# A nanobody against a HigB family toxin

The target is a type II toxin-antitoxin system HigB family toxin from Planctomycetota, and the starting binder is a 118-residue nanobody. Residues are numbered sequentially along each chain, not by an antibody numbering scheme. All structures and effects described here come from computation, not experiment.

Target: MVVIALKRLRDFWESHPDAETSLRVWYAATEAADWSNFSDVRATFGNASIVGSCVVFNSGGNKYRLVTRIRYQTRTVFVLRVMTHAEYDDQEKWQADCGCHKPAPPKGPRPVKKSPKKKGS

Starting design: EVQLQASGGGLVQPGGSLRLSCAASGIISRIRLMSWYRQAPGKQREVVATITSGGITAYQDSVEGRFTISRDMAKNTVYLQMNSLKPEDTAVYFCNAEVRRRGLEDYWGQGTQVTVSS

Co-folded model of the target and the binder:
């Protein structure tokens, strides 16, 4: 996979030196990987999880979370955020910042309003 | 259903600058992220930069510190400011939008040529 970018990992471990080894291992393994789907991701990293459109990895023995967006068609992994376990617990903030947007719950008896066509992003 | 129009390419000398624009139209409220890709002759298309709907950016290592991706929410336009251009930046540049519909779908703009040559 093409990992974008090592700089975000490096910036994190410069302020969190105990993260460097695990993030370097993650980077090397991901760069060498050829993932076509999430099952392939889990085969490489058993602790990987899906959060909306994002894939989250544990690093540093569960101290840190690595939030990514994986584009299987382009074989690209975007490193969106690296954070402490405490920062990860504020799920609304980092999910919004990273654009992970969980799917809406299955509809109930009433149809869900569609997004207005009038609103751009 | 999302249309992307890329522009701003051209011929520039090494060390020069260009600004690419990608105007999005259609059902743009479902765009999850927008990216710039490039393809040099005889090479595979590669990612250059991305921006999420929440404003987080990421860059390929070879362009980090030289290129800046940004967006204008009012114009629904994504920009790539390219500074300190090098001959190896010569490529056709494509903008991409990832849109959530039933699944995740890619929409591609037309390519714009960037040529860096003395």
């Amino acid at each position: 996979m093409v990992v974008i970018a090592l700089k975000r990992l490096r910036d994190f471990w410069e302020s969190h030196p105990d993260a460097e080894t695990s993030l370097r291992v993650w980077y090397a393994a991901t760069e060498a990987a050829d993932w076509s789907n999430f099952s392939d991701v889990r085969a490489t990293f058993g602790n990987a999880s899906i959060v909306g459109s994002c894939v989250v990895f544990n690093s540093g023995g569960n101290k840190y979370r690595l939030v990514t967006r994986i584009r299987y068609q382009t074989r690209t992994v975007f490193v969106l955020r690296v954070m402490t376990h405490a920062e990860y617990d504020d799920q609304e903030k980092w999910q919004a910042d990273c654009g992970c947007h969980k799917p809406a719950p299955p509809k109930g008896p009433r149809p869900v309003k569609k997004s207005p066509k009038k609103k751009g992003s | 259903e999302v249309q992307l129009q890329a522009s701003g390419g051209g011929l520039v000398q090494p060390g020069g600058s260009l600004r690419l624009s990608c105007a999005a139209s259609g059902i743009i409220s479902r765009i999850r992220l927008m990216s710039w890709y490039r393809q040099a002759p005889g090479k595979q298309r590669e990612v250059v930069a991305t921006i999420t709907s929440g404003g987080i950016t990421a860059y390929q290592d070879s362009v980090e510190g030289r290129f800046t991706i940004s967006r204008d929410m009012a114009k629904n336009t994504v920009y790539l400011q390219m500074n300190s251009l090098k001959p190896e930046d010569t490529a056709v540049y494509f903008c991409n939008a990832e849109v959530r519909r039933r699944g995740l779908e890619d929409y591609w703009g037309q390519g714009t040529q960037v040529t860096v040559s003395s």

The nanobody sits against the target's strands. Binder Leu33, Val47 and Thr50 surround target Phe78, while Thr52 and Ile56 in CDR2 rest on target Leu80 and Cys98. In CDR3, Glu98 forms salt bridges with target Arg69 and Arg71, and Asp106 and Asn96 also engage Arg71. Each step is compared with the parent sequence, the best design so far.

1. Incorporating I27T and G54A is predicted to reduce affinity. In the parent, binder Ile27 in CDR1 makes no lasting contact, and Gly54 in CDR2 grazes target Ala96 and Asp97. The variant cannot be placed reliably. A methyl group might crowd the CDR2 turn, but either substitution could be responsible, and the parent is kept.

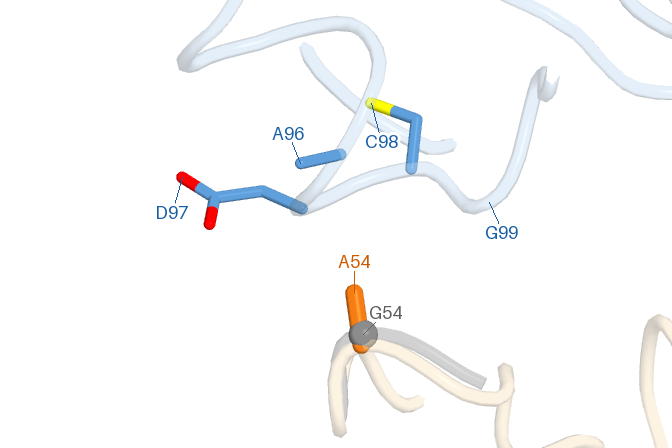
G54A on the parent's pose near target Ala96 and Asp97, with the old side chain gray, the new one orange and target residues blue. The close-ups each come from a single predicted structure, whose polar contacts are dashed; the discussion ignores those that don't recur across predictions.

2. Binding after I28M, S53F, Y59F and D106T is predicted to deteriorate sharply. No dependable pose emerges. Of the binder residues replaced, Ile28 has no stable contact, Ser53 and Tyr59 only brush the target, and Asp106 pairs with target Arg71. Threonine cannot make that salt bridge, although its share of the loss is unknown.

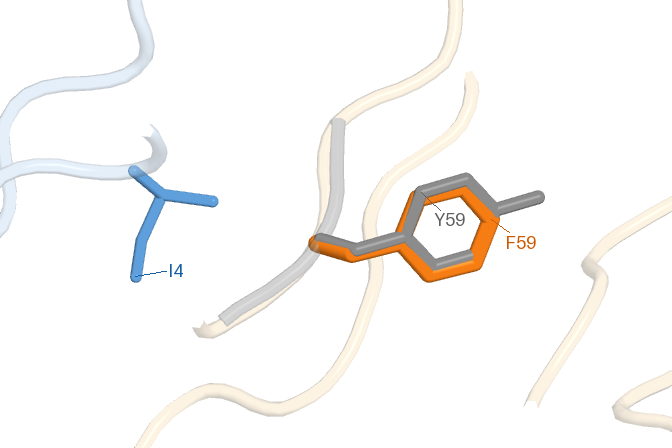
Y59F on the parent's pose, beside target Ile4.

3. Together, I28V and G54R render the binder much less potent in the prediction. Again the pose is uncertain. Arginine might seem suited to nearby target Asp97, but binder position 54 may need glycine's small size or backbone freedom. The accompanying CDR1 substitution leaves this unproven.

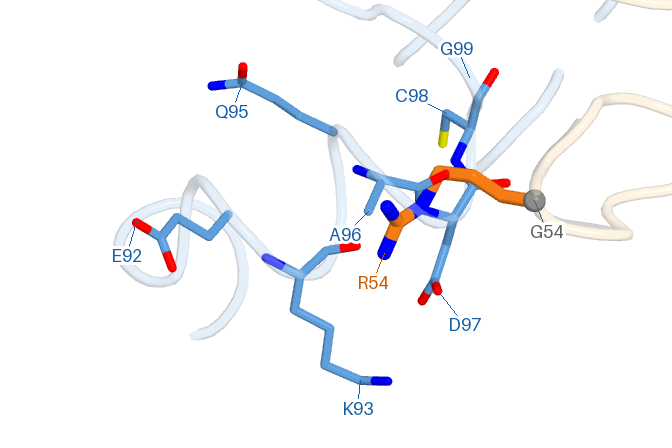
G54R on the parent's pose, near target Ala96, Asp97 and Cys98.

4. Variant E98T behaves as a severely compromised binder in the model. It has no convincing pose. Binder Glu98 reaches both target Arg69 and Arg71, whereas threonine is short and neutral. Since this is the only substitution, it suggests that the carboxylate is a major anchor.

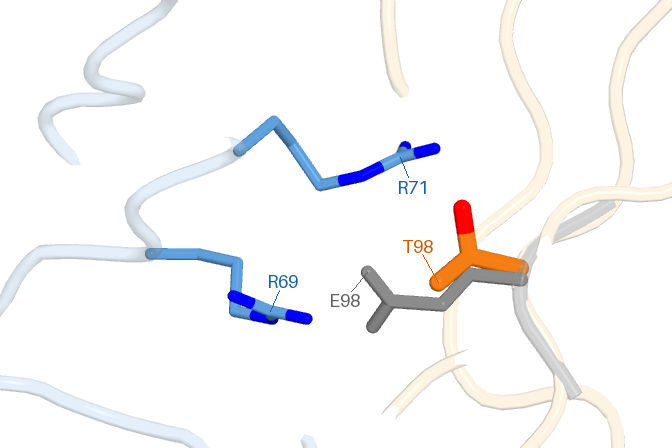
E98T on the parent's pose, facing target Arg69 and Arg71.

5. Engagement of the target by the S29F, L33M variant is predicted to intensify. Both substitutions lie in CDR1. Binder Met33 retains leucine's packing against target Arg69 and Phe78 and adds Arg71, perhaps because its flexible chain fits along the arginines' nonpolar stems. Binder Phe29 skims target Lys102, where serine had no regular contact, and binder Leu104 now meets target Ser53. The credit cannot be divided, and both substitutions enter the parent sequence.

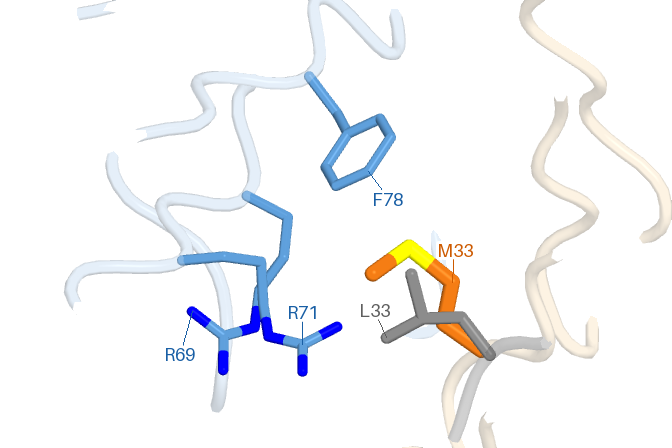
L33M among target Arg69, Arg71 and Phe78.

6. Incorporating R32N is expected to leave affinity about the same. In CDR1, Arg32 lies against target His101 and Lys102. Asparagine gives up Lys102 but stays on His101 and hydrogen bonds to it, while binder Arg100 and Trp108 pick up packing on target His101 and Thr74, respectively. A positive charge appears dispensable at position 32, but the parent is unchanged.

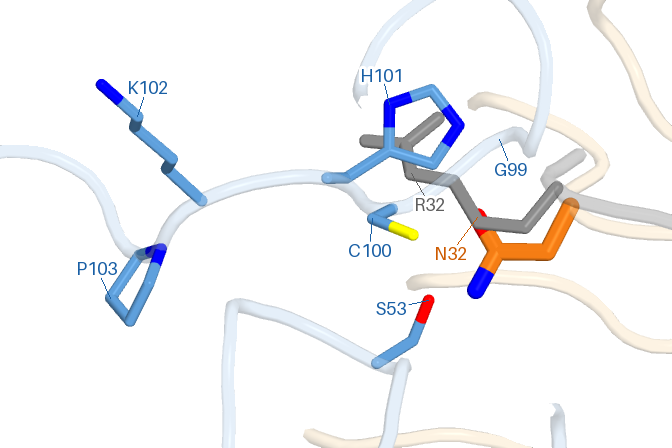
R32N beside target His101 and Lys102.

7. Binding after F29S and G54S deteriorates in the model. Restoring binder Ser29 removes the light contact with target Lys102. Binder Ser54 hydrogen bonds to the backbone of target Asp97, but binder Thr52 loses its own bond to that backbone and its packing on target Leu80 and Cys98. Despite new packing elsewhere, the disturbance of CDR2 may cost more than the added bond provides. The reversal at position 29 could also contribute.

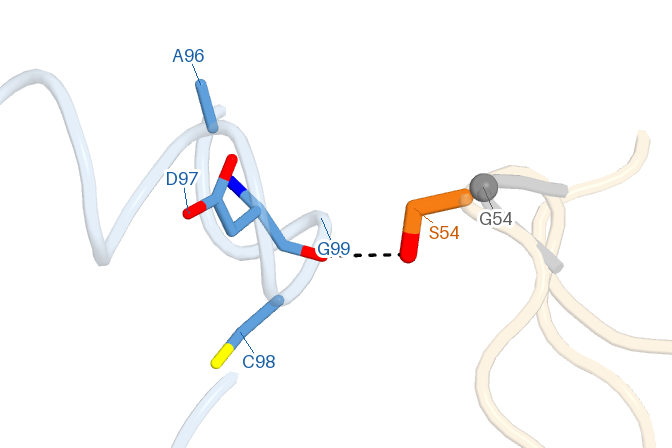
G54S near target Ala96 and Asp97, with the parent laid onto the new pose.

8. A58K renders the binder far less potent by prediction. Binder Ala58 in CDR2 lightly touches target Ile4, and the lysine variant yields no trustworthy pose. A long, charged side chain probably fits poorly against this nonpolar strand residue.

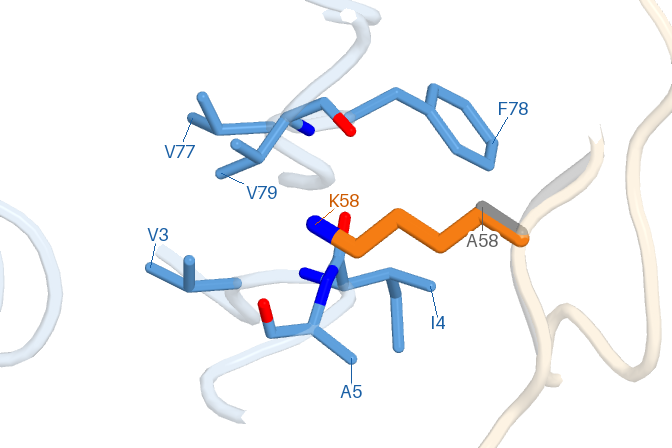
A58K on the parent's pose, near target Ile4 and Phe78.

9. Variant I56R is computed to be a greatly compromised binder. Binder Ile56 covers target Leu80, Asp97 and Cys98. Arginine abandons those contacts and lies against target Arg81, with its positive charge close to both that residue and target Arg8. Lost hydrophobic packing and charge repulsion plausibly act together.

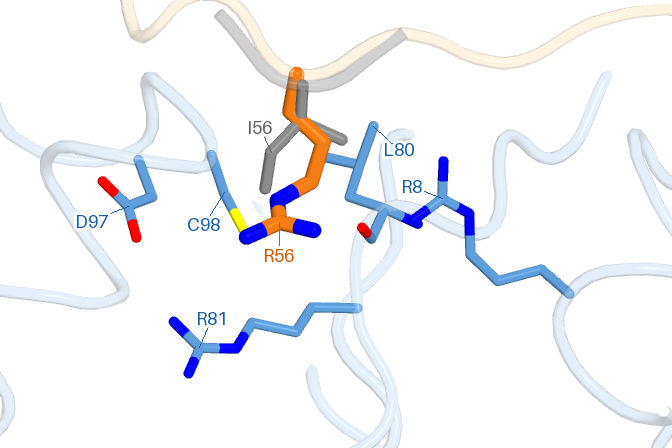
I56R among target Arg8, Leu80, Arg81, Asp97 and Cys98.

10. Engagement by the R100Y variant intensifies in the prediction. Arg100 in CDR3 only brushes target Gly52 and Ser53, whereas tyrosine settles against target Lys102 and Pro103. Binder Glu98 also gains packing on target Arg71. An aromatic ring likely suits the proline and the lysine stem, and it removes a positive charge from a basic neighborhood. R100Y is carried forward.

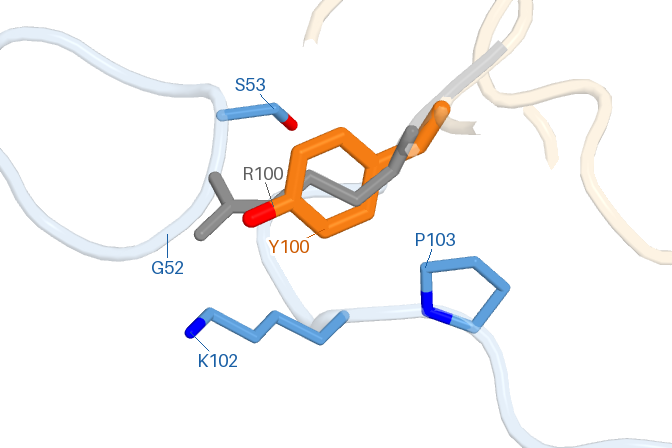
R100Y near target Gly52, Ser53, Lys102 and Pro103.

11. Incorporating R32Y and S53A is predicted to reduce affinity. In the current parent, binder Arg32 hydrogen bonds to the backbone of target Gly99 and His101, and binder Ser53 grazes Gly99. Neither replacement holds a contact. Binder Ile31 gains target Pro103, but binder Tyr100 shifts from target Lys102 and Pro103 to target Ser53, which binder Leu104 releases. This rearrangement may loosen the hold on the target's loops.

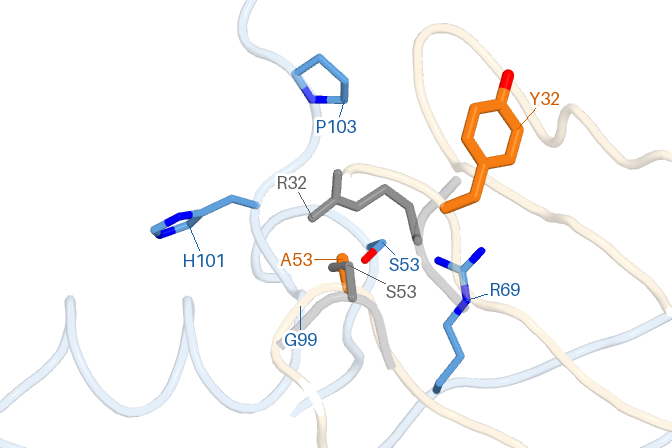
R32Y and S53A near target Gly99, His101 and Pro103.

12. Binding after R32D, G55I, T57S and N96W is predicted to deteriorate greatly. Binder Asp32 loses arginine's backbone bonds and only skims target Arg69 and His101. Binder Trp96 trades a hydrogen bond to target Arg71 for packing, and Tyr100 leaves target Lys102. Binder Ile55 gains packing on target Asp97, and Ser57 preserves the backbone bond to target Arg8. The missing hydrogen bonds may matter, but no single cause can be isolated.

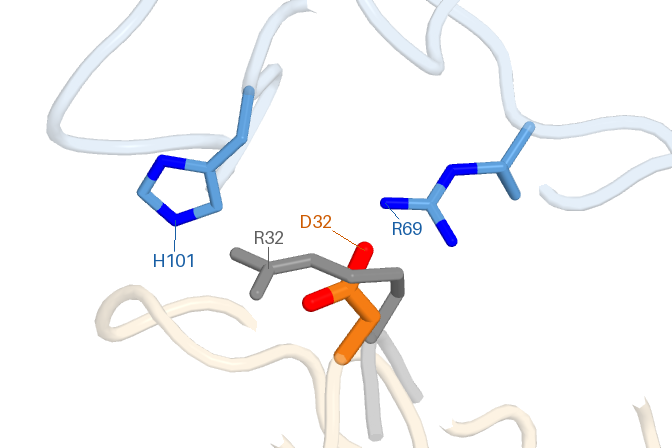
R32D near target Arg69 and His101, with the parent laid onto the new pose.

13. The set S53L, Y100G, L104F and D106E renders the binder much less potent in the model. Binder Glu106 keeps the salt bridge to target Arg71, Phe104 still rests on target Ser53, and Leu53 reaches target Pro103. However, binder Gly100 barely meets target Lys102, and Glu98 loses its packing on target Arg71. Removing the tyrosine ring is a likely contributor, given step 10.

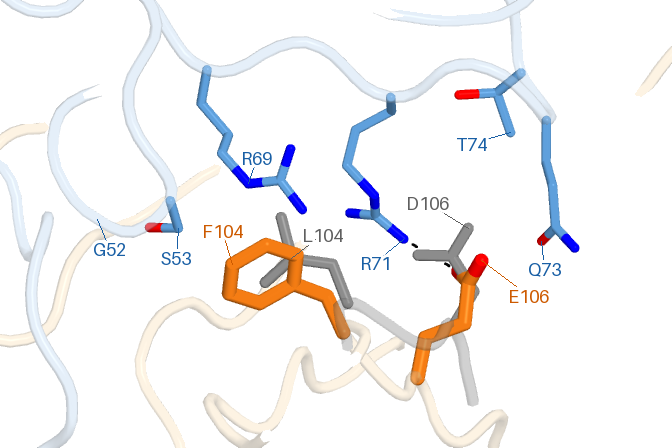
D106E and L104F near target Ser53 and Arg71.

14. Variant R32T, S35P, T50V, D106Y behaves as an improved binder in the prediction. Binder Pro35 packs against target Phe78, which serine only grazed, and Val50 keeps threonine's contact with that ring while shedding a hydroxyl. Binder Tyr106 lies against target Arg71 in place of the salt bridge, possibly through a cation-π interaction. Binder Thr32 retains only light contacts, Glu98 loses packing on target Arg71, and Tyr100 leaves target Pro103 while gaining Gly52 and His101. A more nonpolar pocket for Phe78 could explain the gain, though no substitution is tested alone. All four join the parent sequence.

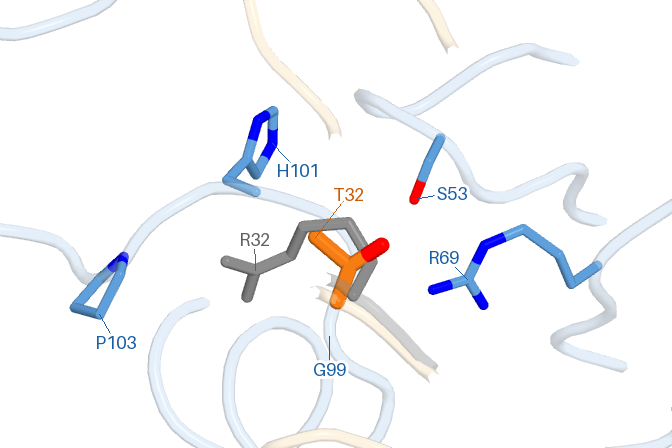
R32T near target Arg69, Gly99 and His101.

15. Engagement by the L104W variant is expected to wane. Tryptophan in CDR3 rests on target Ser53 just as leucine does. Elsewhere, binder Glu98 regains packing on target Arg71 and Ala58 loses it on target Ile4. These contacts do not clearly explain the decline, and Leu104 stays.

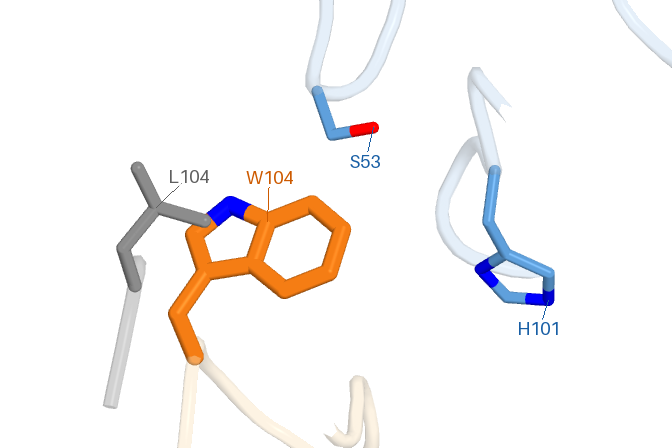
L104W near target Ser53 and His101.

16. Incorporating T32V, G54L, E98G and Y106N is predicted to reduce affinity drastically. No reliable pose is found. The set removes binder Glu98's salt bridges and the Tyr106 ring beside target Arg71, adds bulk at position 54 and drops the hydroxyl at 32. Step 4 suggests that losing Glu98 could be enough.

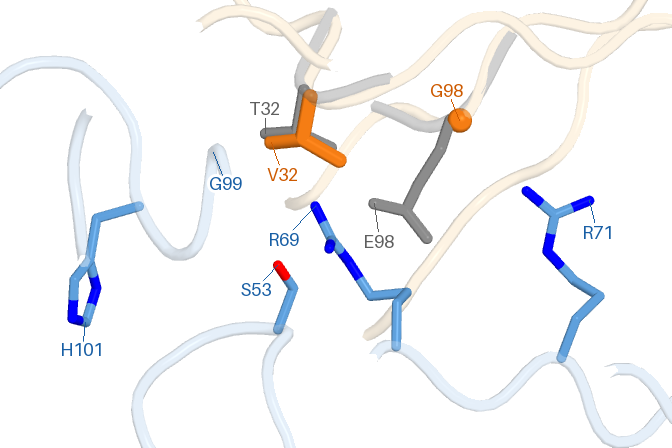
T32V and E98G on the parent's pose, near target Arg69, Arg71 and His101.

The best design is that of step 14, carrying S29F, R32T, L33M, S35P, T50V, R100Y and D106Y. It is predicted to bind far better than the starting design, with a confidently modelled interface.

Final design: EVQLQASGGGLVQPGGSLRLSCAASGIIFRITMMPWYRQAPGKQREVVAVITSGGITAYQDSVEGRFTISRDMAKNTVYLQMNSLKPEDTAVYFCNAEVYRRGLEYYWGQGTQVTVSS

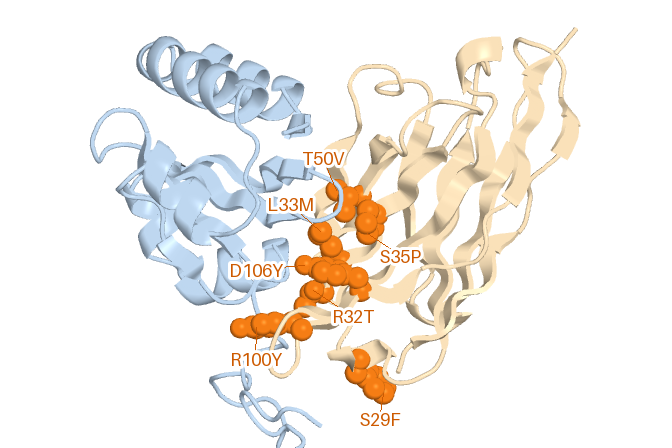
The final complex, with the target pale blue, the binder pale orange and side chains that differ from the start as orange spheres.

The predictions favor nonpolar side chains around target Phe78, supplied by binder Met33, Pro35, Val47 and Val50, and on target Leu80 and Cys98, covered by binder Ile56 alongside Thr52. Target Arg69 and Arg71 call for a carboxylate at binder position 98, supported by a hydrogen bond from Asn96, while position 106 can offer a ring instead of a charge. Tyrosine at binder position 100 suits the target loop around His101. At the edges, binder Tyr37 hydrogen bonds to target Thr74 and Thr76, and the Thr57 backbone to target Arg8.

The predictions disfavor long, positive side chains at binder positions 56 and 58, tryptophan at 104 and the loss of Glu98. Binder Gly54 also seems worth keeping, since every variant replacing it falls behind, though always with other substitutions present.